The target is a cyclophilin-like domain-containing protein from Vibrionaceae, and the sequence shown may be one domain of it. The binder is a nanobody, a single antibody domain that reaches its target mainly through three loops, CDR1 to CDR3. Nothing here has been tested at the bench: the structures and the effects of every substitution alike are a model's predictions.

Target sequence: MQIQFVFDDRTISATLNDTPSARDFVGQLPLILDLEDYAHIEKIAYLPNKLTQEGAPAGTSAKIGDISYYAPWGNLVVFYKEFGYAGGLIKLGEIESGIERFNSHRSMKVTIERVP

Starting nanobody: QVQLVESGGGLVQAGGSLRLSCAASGSIGSFYGVGWYRQAPGKQRELVAVITVYGVPVYADSVEGRSTISSDNAKNTVYLQLSSLKPEDTAVYYCNASDRSDRYTGRLKRYWGQGTQVTVSS

Predicted starting complex, target first:
């Protein structure tokens, strides 16, 4: 399933997993979010509704380009740097190309929607 | 309301070490992240180290291998150990805590200390 991140200057495509959590996320789209920088490794925004954790592993590791959900706080995460395993982290999918657009220490406004 | 108080700064010779402390008025374990930033004269404030909500520390490239961040949750204190100090490490070091804010905005609530000066002489 494909989604896109629409910025003021470009559109970035992403592919989502076929998982209960990812389908739950798609069910909330479209979303307009302010992505905040966190720890110079990721962009985050709270989701309006929490996602199901059905069938999700206890955690996962982060890779550059991963789109994830941090269940304890209910936020969407886009990683532009990697780090090791974290409990409560659920991968939803990944950015196809253009991850460098997220590598900024400033907040960024984005519309997230399904690809027509 | 959260208050953060830094200590441990000072003047040190190049190659030396310092341990900075940040005492918090609230529980350290309840924050989304706690860490250290620094600002040199004429420069923007930059990340030094943070203990992420995931429990994994993240370090700026400029201090990788020369710094260690840790916490003592019983004392609500975060520490930054700096070693092999260089003149370019001269800055005001600020403790920072990030917490959850309003769900609709998605923004983190950020708390800052007053800062502690670190000066590294050559």
């Amino acid at each position: 399933m494909q989604i896109q991140f629409v910025f003021d200057d470009r559109t970035i495509s992403a592919t989502l997993n076929d998982t209960p959590s990812a389908r739950d996320f798609v069910g909330q789209l479209p979303l307009i979010l302010d992505l905040e920088d966190y720890a110079h490794i990721e962009k985050i925004a709270y989701l309006p509704n929490k996602l199901t954790q059905e069938g999700a592993p206890a955690g996962t590791s982060a890779k550059i380009g991963d789109i994830s959900y941090y269940a304890p706080w209910g936020n969407l995460v886009v990683f532009y740097k990697e780090f090791g395993y974290a409990g409560g982290l659920i991968k939803l999918g990944e950015i196809e190309s253009g991850i460098e657009r997220f590598n900024s220490h400033r907040s960024m406004k984005v519309t997230i929607e399904r690809v027509p | 309301q959260v208050q953060l108080v830094e200590s441990g700064g000072g003047l040190v010779q190049a190659g030396g070490s310092l341990r900075l402390s940040c005492a918090a008025s609230g529980s350290i374990g309840s924050f989304y992240g706690v860490g250290w930033y620094r600002q040199a004269p004429g420069k923007q404030r930059e990340l030094v180290a943070v203990i992420t909500v995931y429990g994994v520390p993240v370090y700026a490239d400029s201090v990788e291998g020369r710094s260690t961040i840790s916490s003592d949750n019983a004392k609500n204190t975060v520490y930054l150990q700096l070693s092999s100090l260089k003149p370019e490490d001269t800055a005001v070091y600020y403790c920072n805590a990030s917490d959850r804010s309003d769900r609709y905005t998605g923004r983190l609530k950020r708390y800052w200390g007053q800062g502690t000066q670190v000066t590294v002489s050559s």

Residues are numbered sequentially along each chain as shown, not by an antibody numbering scheme. The site on the target is a largely aromatic and greasy surface built from strands and the loops between them. Tyr38, Ile44, Tyr46, Tyr70, Trp73 and Phe83 supply most of its bulk, while Glu36, Asp37 and Glu42 add negative charge. In the starting model, the nanobody's Tyr32 in CDR1 and Val53 and Tyr54 in CDR2 cover the middle of this surface. Arg100, Arg107, Leu108 and Arg110 in CDR3 lie along Trp73, Tyr46, Ile44 and the acidic stretch.

The first mutant carries p.Arg110Lys, near the end of CDR3. The substitution is predicted to be harmless, with no real change, and the starting design remains the parent. Arg110 hydrogen-bonds through its side chain to the backbone of the target's Asp37; Lys110 only grazes Glu36 and Asp37. The positive charge is kept, and the lost bond seems to matter little.

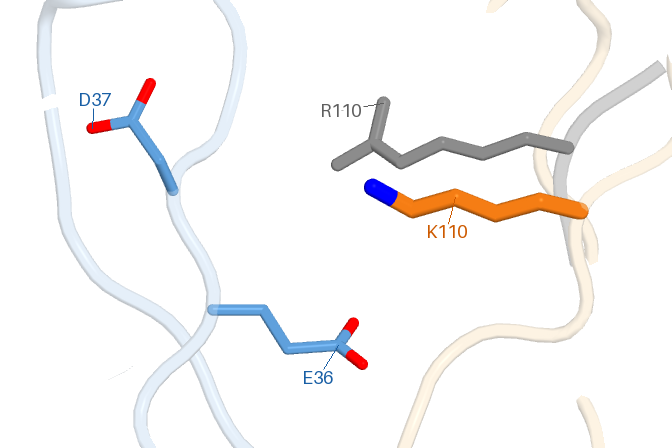
Close-up of p.Arg110Lys with the target's Glu36 and Asp37; the old side chain is gray, the new one orange and the target's residues blue. The close-ups each come from a single predicted structure, whose polar contacts are dashed; some don't hold up in repeat predictions, and the text doesn't count them.

The next mutant combines p.Ser30Gly in CDR1 with p.Ser101Asn in CDR3. The pair is predicted to be tolerated, about level with the parent, which stays in place. Residue 30 lies at the margin near the target's Trp73 and residue 101 near Tyr46, each making only slight contact before and after. Small changes at such edge positions probably have little to disturb.

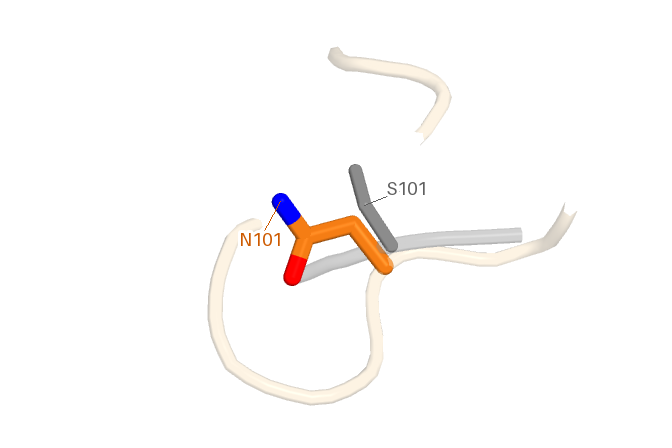
Close-up of p.Ser101Asn, with no target residue close enough to be drawn.

Another mutant joins p.Tyr32Phe in CDR1 to p.Leu108Arg in CDR3. It is far inferior to the parent by the score and is set aside. In the parent, Tyr32 packs against the target's Tyr38, Ile44, Trp73 and Asn75, hydrogen-bonds to Asn75, and bonds to Tyr38 through its backbone; Leu108 rests on Ile44. The mutant has no reliable modelled pose, so its contacts cannot be compared. Phenylalanine lacks tyrosine's hydroxyl and arginine brings charge to a greasy contact; either could contribute.

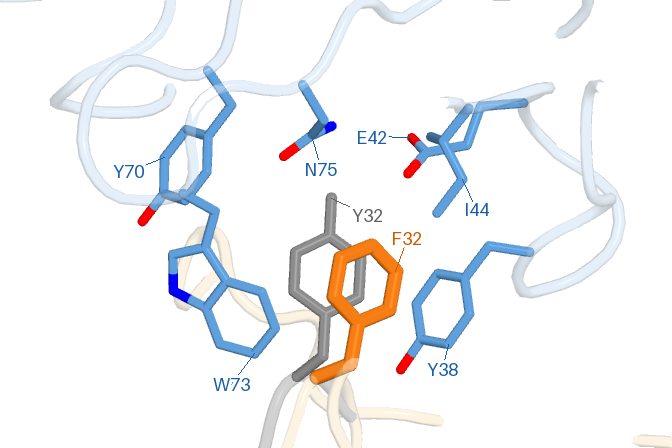
Close-up of p.Tyr32Phe with the target's Tyr38, Glu42, Ile44, Tyr70, Trp73 and Asn75.

Two CDR3 substitutions, p.Arg100Tyr and p.Leu108Ile, come together in the following mutant. They are predicted to improve binding by a large margin, and this double mutant becomes the new parent. Arg100 packs on the target's Tyr46 and Trp73; Tyr100 also reaches Ile44 and Asn75, and hydrogen-bonds to Tyr46 through its backbone and to Tyr46's backbone through its side chain. Ile108 trades Ile44 for Glu36, which it also meets with a backbone hydrogen bond. Nearby, Arg103 now packs on Tyr46 and bonds to the backbone of Trp73. An aromatic ring plausibly suits this aromatic patch, though the shares of the two changes are unknown.

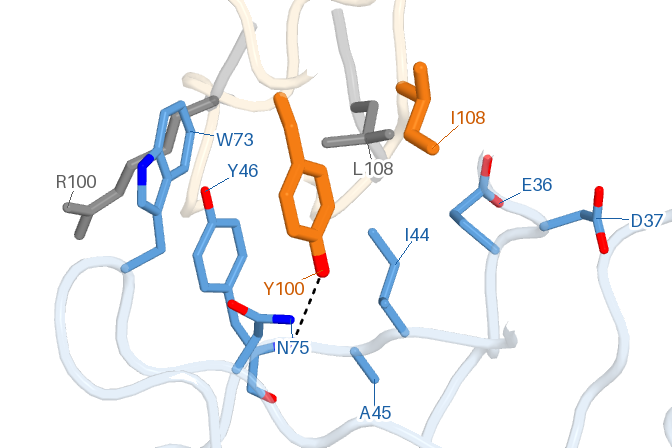
Close-up of p.Arg100Tyr and p.Leu108Ile with the target's Glu36, Asp37, Ile44, Ala45, Tyr46, Trp73 and Asn75.

On this parent, p.Arg107Lys and p.Ile108Asp are introduced side by side in CDR3. The pair is predicted to be severely damaging, and the parent is kept. Arg107 forms salt bridges with the target's Asp34 and Glu36, while Ile108 packs on Glu36 and bonds to it through its backbone. No trustworthy pose emerges for the mutant. Lysine preserves the positive charge, but an aspartate facing Glu36 would set like charges against each other, a likely though unproven source of trouble.

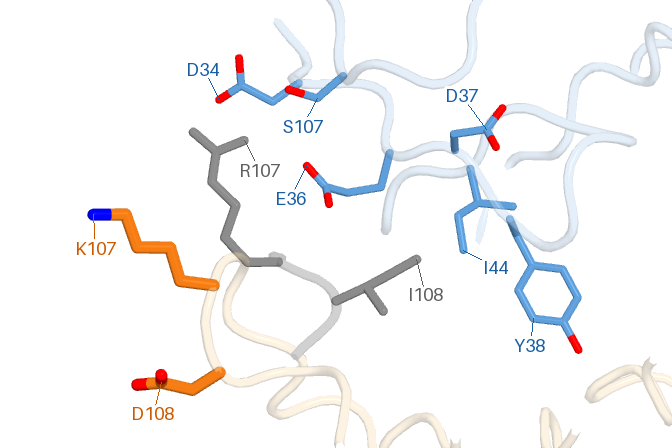
Close-up of p.Ile108Asp and p.Arg107Lys, laid onto the earlier design's pose, with the target's Asp34, Glu36, Asp37, Tyr38, Ile44 and Ser107.

A single substitution comes next: p.Ser98Asp, at the start of CDR3. It is predicted to be advantageous, a plain gain, and the mutant becomes the parent. Both serine and aspartate make only marginal contact with the target's Tyr38. Elsewhere, the nanobody's Leu47 regains packing on Ala39 and Thr52 gains packing on Phe83. These shifts are modest, and the contacts do not really explain the benefit.

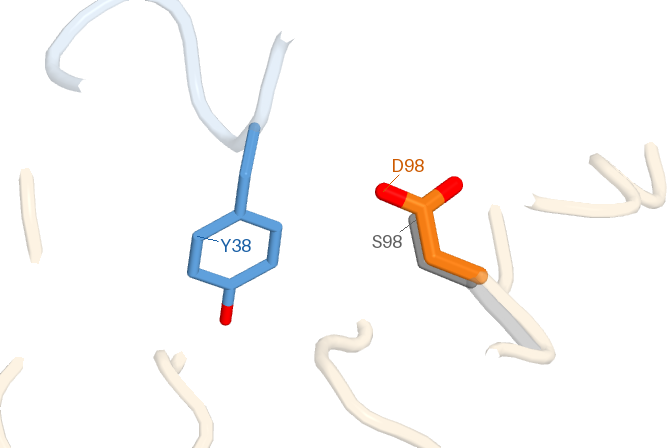
Close-up of p.Ser98Asp with the target's Tyr38.

With p.Tyr32Lys, the central CDR1 residue is changed alone. The mutant is predicted to impair binding greatly, so the parent stands. Lys32 keeps the backbone bond to the target's Tyr38 and packing on Tyr38 and Ile44, and it gains a salt bridge with Glu42. It gives up packing on Tyr70 and Trp73 and the hydrogen bond to Asn75. The new ion pair evidently does not make up, in the prediction, for the lost aromatic ring.

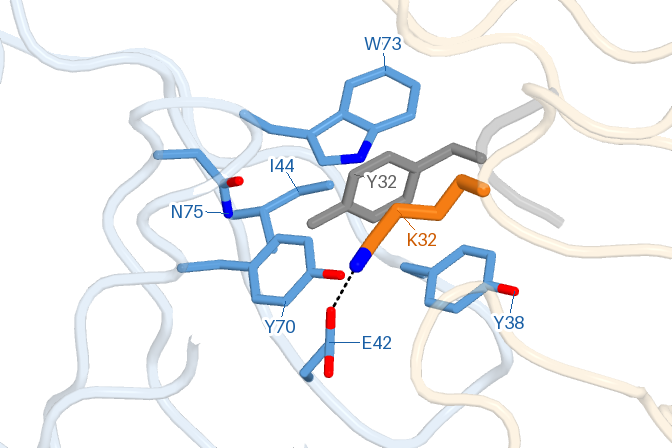
Close-up of p.Tyr32Lys with the target's Tyr38, Glu42, Ile44, Tyr70, Trp73 and Asn75.

Both p.Asp98Glu and p.Ile108His lie in CDR3 and are made together. This mutant is inferior by the score, and the parent is retained. Glu98 shifts its slight contact from the target's Tyr38 to Asp37, while His108 still packs on Glu36 but without the backbone hydrogen bond. Histidine is more polar than isoleucine and may suit the spot less well, but the pair leaves the blame undivided.

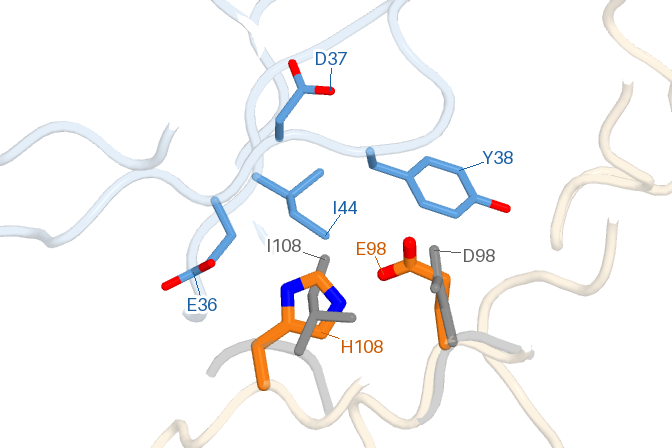
Close-up of p.Ile108His and p.Asp98Glu with the target's Glu36, Asp37, Tyr38 and Ile44.

Position 101 in CDR3 returns, now as p.Ser101Asp alone. The substitution is predicted to be neutral, and the parent does not change. Serine and aspartate both just brush the target's Tyr46 and Trp73. Ile108 loses its backbone bond to Glu36 and Val53 gains packing on Tyr38, yet the prediction hardly moves, as might be expected at the edge of the interface.

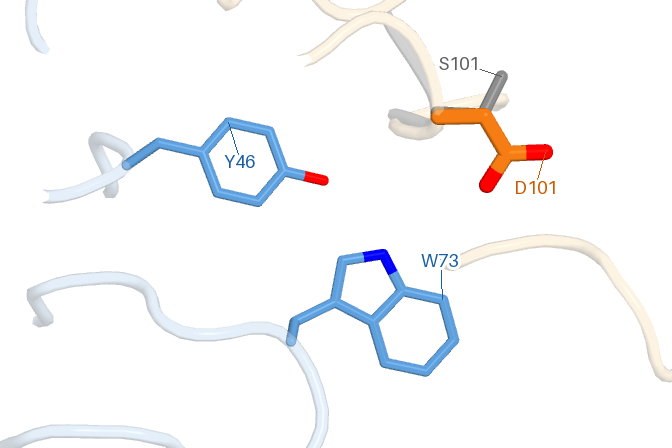
Close-up of p.Ser101Asp with the target's Tyr46 and Trp73.

The mutant with p.Thr52Gln in CDR2 and p.Ile108Arg in CDR3 is next. It is predicted to be strongly harmful, and the parent holds. On paper the new side chains gain: Gln52 adds a hydrogen bond to the target's Glu42, and Arg108 a salt bridge with Glu36 and a bond to Asp37's backbone. Meanwhile Tyr32 loses its backbone bond to Tyr38 and its bond to Asn75. Perhaps the larger polar side chains disturb that central tyrosine; added polar contacts, at any rate, do not guarantee a better prediction.

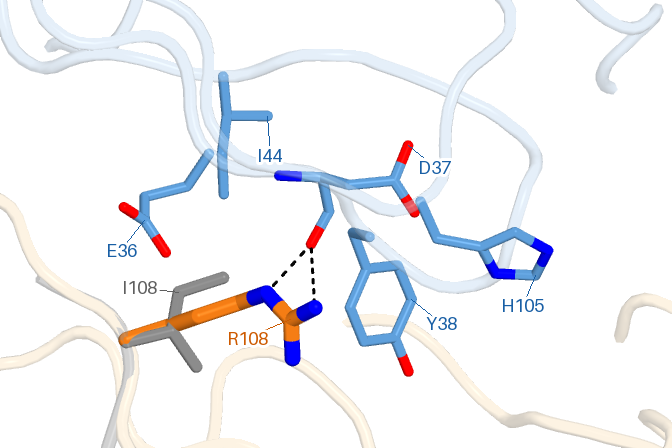
Close-up of p.Ile108Arg with the target's Glu36, Asp37, Tyr38, Ile44 and His105.

In CDR3 again, p.Asp98Glu is paired with p.Arg103Gln. The two are predicted to be tolerated, leaving the mutant level with the parent, which is kept. Glu98 touches the target's Tyr38 and Ala39 only lightly. Gln103 still packs on Tyr46 but drops arginine's side-chain bond to the backbone of Trp73. That bond therefore seems dispensable, unless one change masks the other.

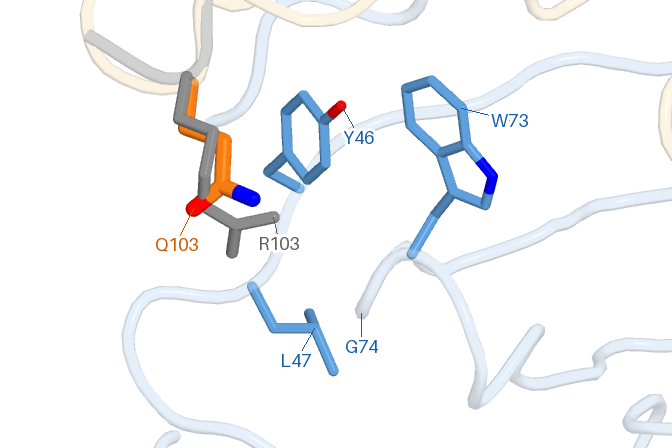
Close-up of p.Arg103Gln with the target's Tyr46, Leu47, Trp73 and Gly74.

One mutant places two larger aromatic residues, p.Gly33Phe in CDR1 and p.Tyr100Trp in CDR3. It is predicted to be harmful, and the parent is unchanged. Phe33 gains packing on the target's Tyr38 and Ala39, and Trp100 adds Ala45 to its contacts but loses the side-chain bond to Tyr46's backbone. Tyr32 gives up Tyr70 and its bond to Asn75. The added bulk may crowd the neighbouring tyrosine, though neither substitution is tested alone.

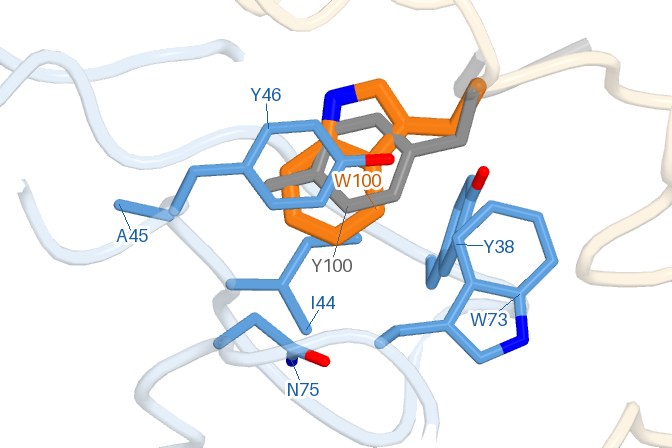
Close-up of p.Tyr100Trp with the target's Tyr38, Ile44, Ala45, Tyr46, Trp73 and Asn75.

In CDR2, p.Thr52Phe and p.Tyr54Ile are combined. Binding is predicted to be impaired, and the parent remains. Phe52 keeps threonine's packing on the target's Tyr38 and Phe83. Tyr54, however, packs on Glu42, Tyr70, Phe83 and Ala86 and hydrogen-bonds to Glu42, whereas Ile54 meets only Gly87. Isoleucine has neither ring nor hydroxyl, which probably accounts for some of the loss.

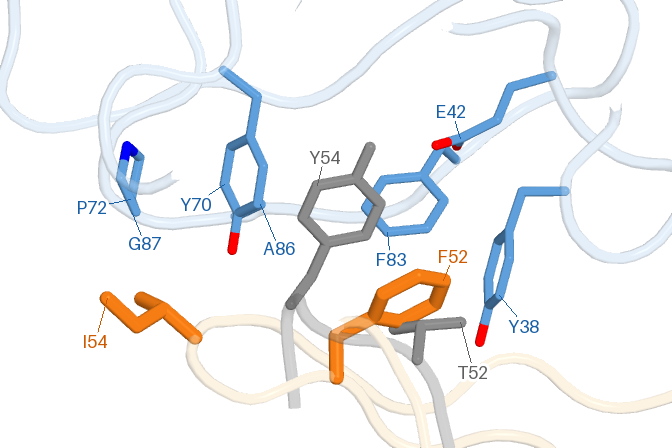
Close-up of p.Tyr54Ile and p.Thr52Phe with the target's Tyr38, Glu42, Tyr70, Pro72, Phe83, Ala86 and Gly87.

Substitutions p.Tyr100Gly and p.Asp102Lys, close together in CDR3, form another mutant. It is far inferior by the score, and the parent is retained. Gly100 keeps the backbone bond to the target's Tyr46 but loses all side-chain packing on Ile44, Tyr46, Trp73 and Asn75. Asp102 has only a faint contact with Tyr46, and Lys102 has no lasting one. The missing ring is the likelier cause, though the pair does not prove it.

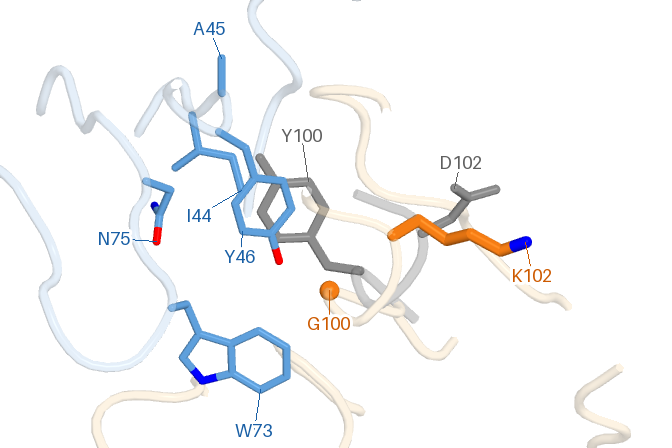
Close-up of p.Tyr100Gly and p.Asp102Lys with the target's Ile44, Ala45, Tyr46, Trp73 and Asn75.

The mutant that follows has p.Val56Ala in CDR2 and p.Arg110Tyr in CDR3. It is superior to the parent by the score, a plain gain, and takes its place. Ala56 still packs on the target's Phe83 despite its smaller size. In this parent Arg110 only skims Asp37, whereas Tyr110 hydrogen-bonds through its side chain to Asp37's backbone. That bond may help, but the gain belongs to the pair.

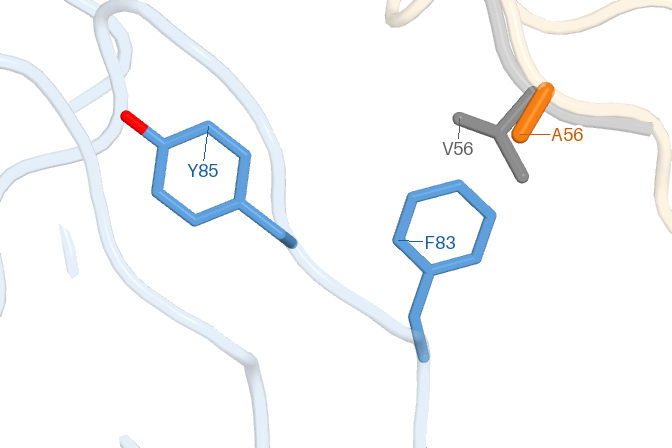
Close-up of p.Val56Ala with the target's Phe83 and Tyr85.

Finally, p.Tyr100Phe and p.Arg103Ser are made together in CDR3. The mutant is predicted to be damaging, and the parent is kept. Phe100 retains the packing and adds Ala45, but cannot make tyrosine's side-chain bond to the backbone of the target's Tyr46. Ser103 still packs on Tyr46 without arginine's bond to Trp73's backbone. Arg107 gains a salt bridge with Asp34, which does not rescue the prediction. Losing two polar contacts at once may explain the decline.

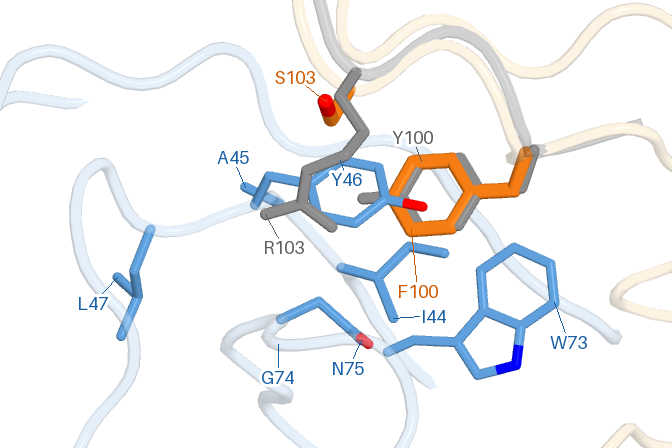
Close-up of p.Tyr100Phe and p.Arg103Ser with the target's Ile44, Ala45, Tyr46, Leu47, Trp73, Gly74 and Asn75.

Best design overall: QVQLVESGGGLVQAGGSLRLSCAASGSIGSFYGVGWYRQAPGKQRELVAVITVYGAPVYADSVEGRSTISSDNAKNTVYLQLSSLKPEDTAVYYCNADDYSDRYTGRIKYYWGQGTQVTVSS

It differs from the starting nanobody by p.Val56Ala, p.Ser98Asp, p.Arg100Tyr, p.Leu108Ile and p.Arg110Tyr, and is predicted to bind far better, with a confidently modelled interface.

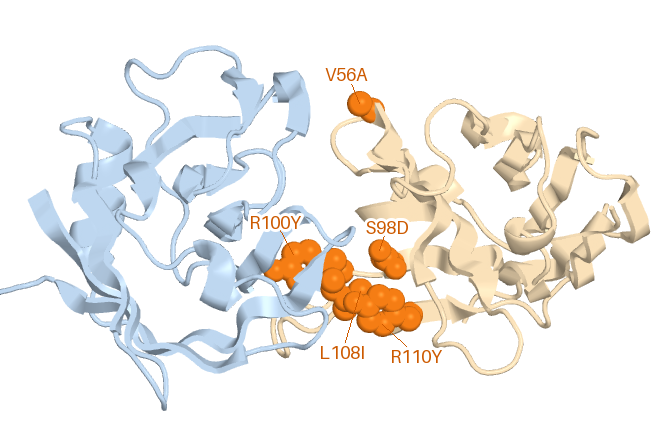
The whole final complex, with the target pale blue, the binder pale orange and the side chains that differ from the start shown as orange spheres.

The predictions favor a binder that meets this target's aromatic surface with aromatic side chains of its own. Tyrosine at position 32 is the clearest case: lysine alone costs a great deal despite a new salt bridge. Tyrosine also looks best at position 100, where its ring covers Ile44, Tyr46 and Trp73 and its hydroxyl can add a polar contact; glycine, tryptophan and phenylalanine all fare worse, though always alongside another change. Tyr54 appears worth keeping for Tyr70, Phe83 and Glu42, on the evidence of one double mutant.

Beside Glu36, position 108 seems to want a compact greasy residue such as isoleucine. Aspartate, arginine and histidine all accompany losses there, but never alone. Aspartate at position 98 helps by itself for reasons the contacts do not show, and glutamate there gives mixed results in pairs. Tyrosine at 110 and alanine at 56 are favored only as a pair. Position 101 tolerates change, and Arg103 may accept glutamine. What to avoid, on these predictions, is trading the central tyrosines for charge, or counting a new salt bridge as a gain when it disturbs them.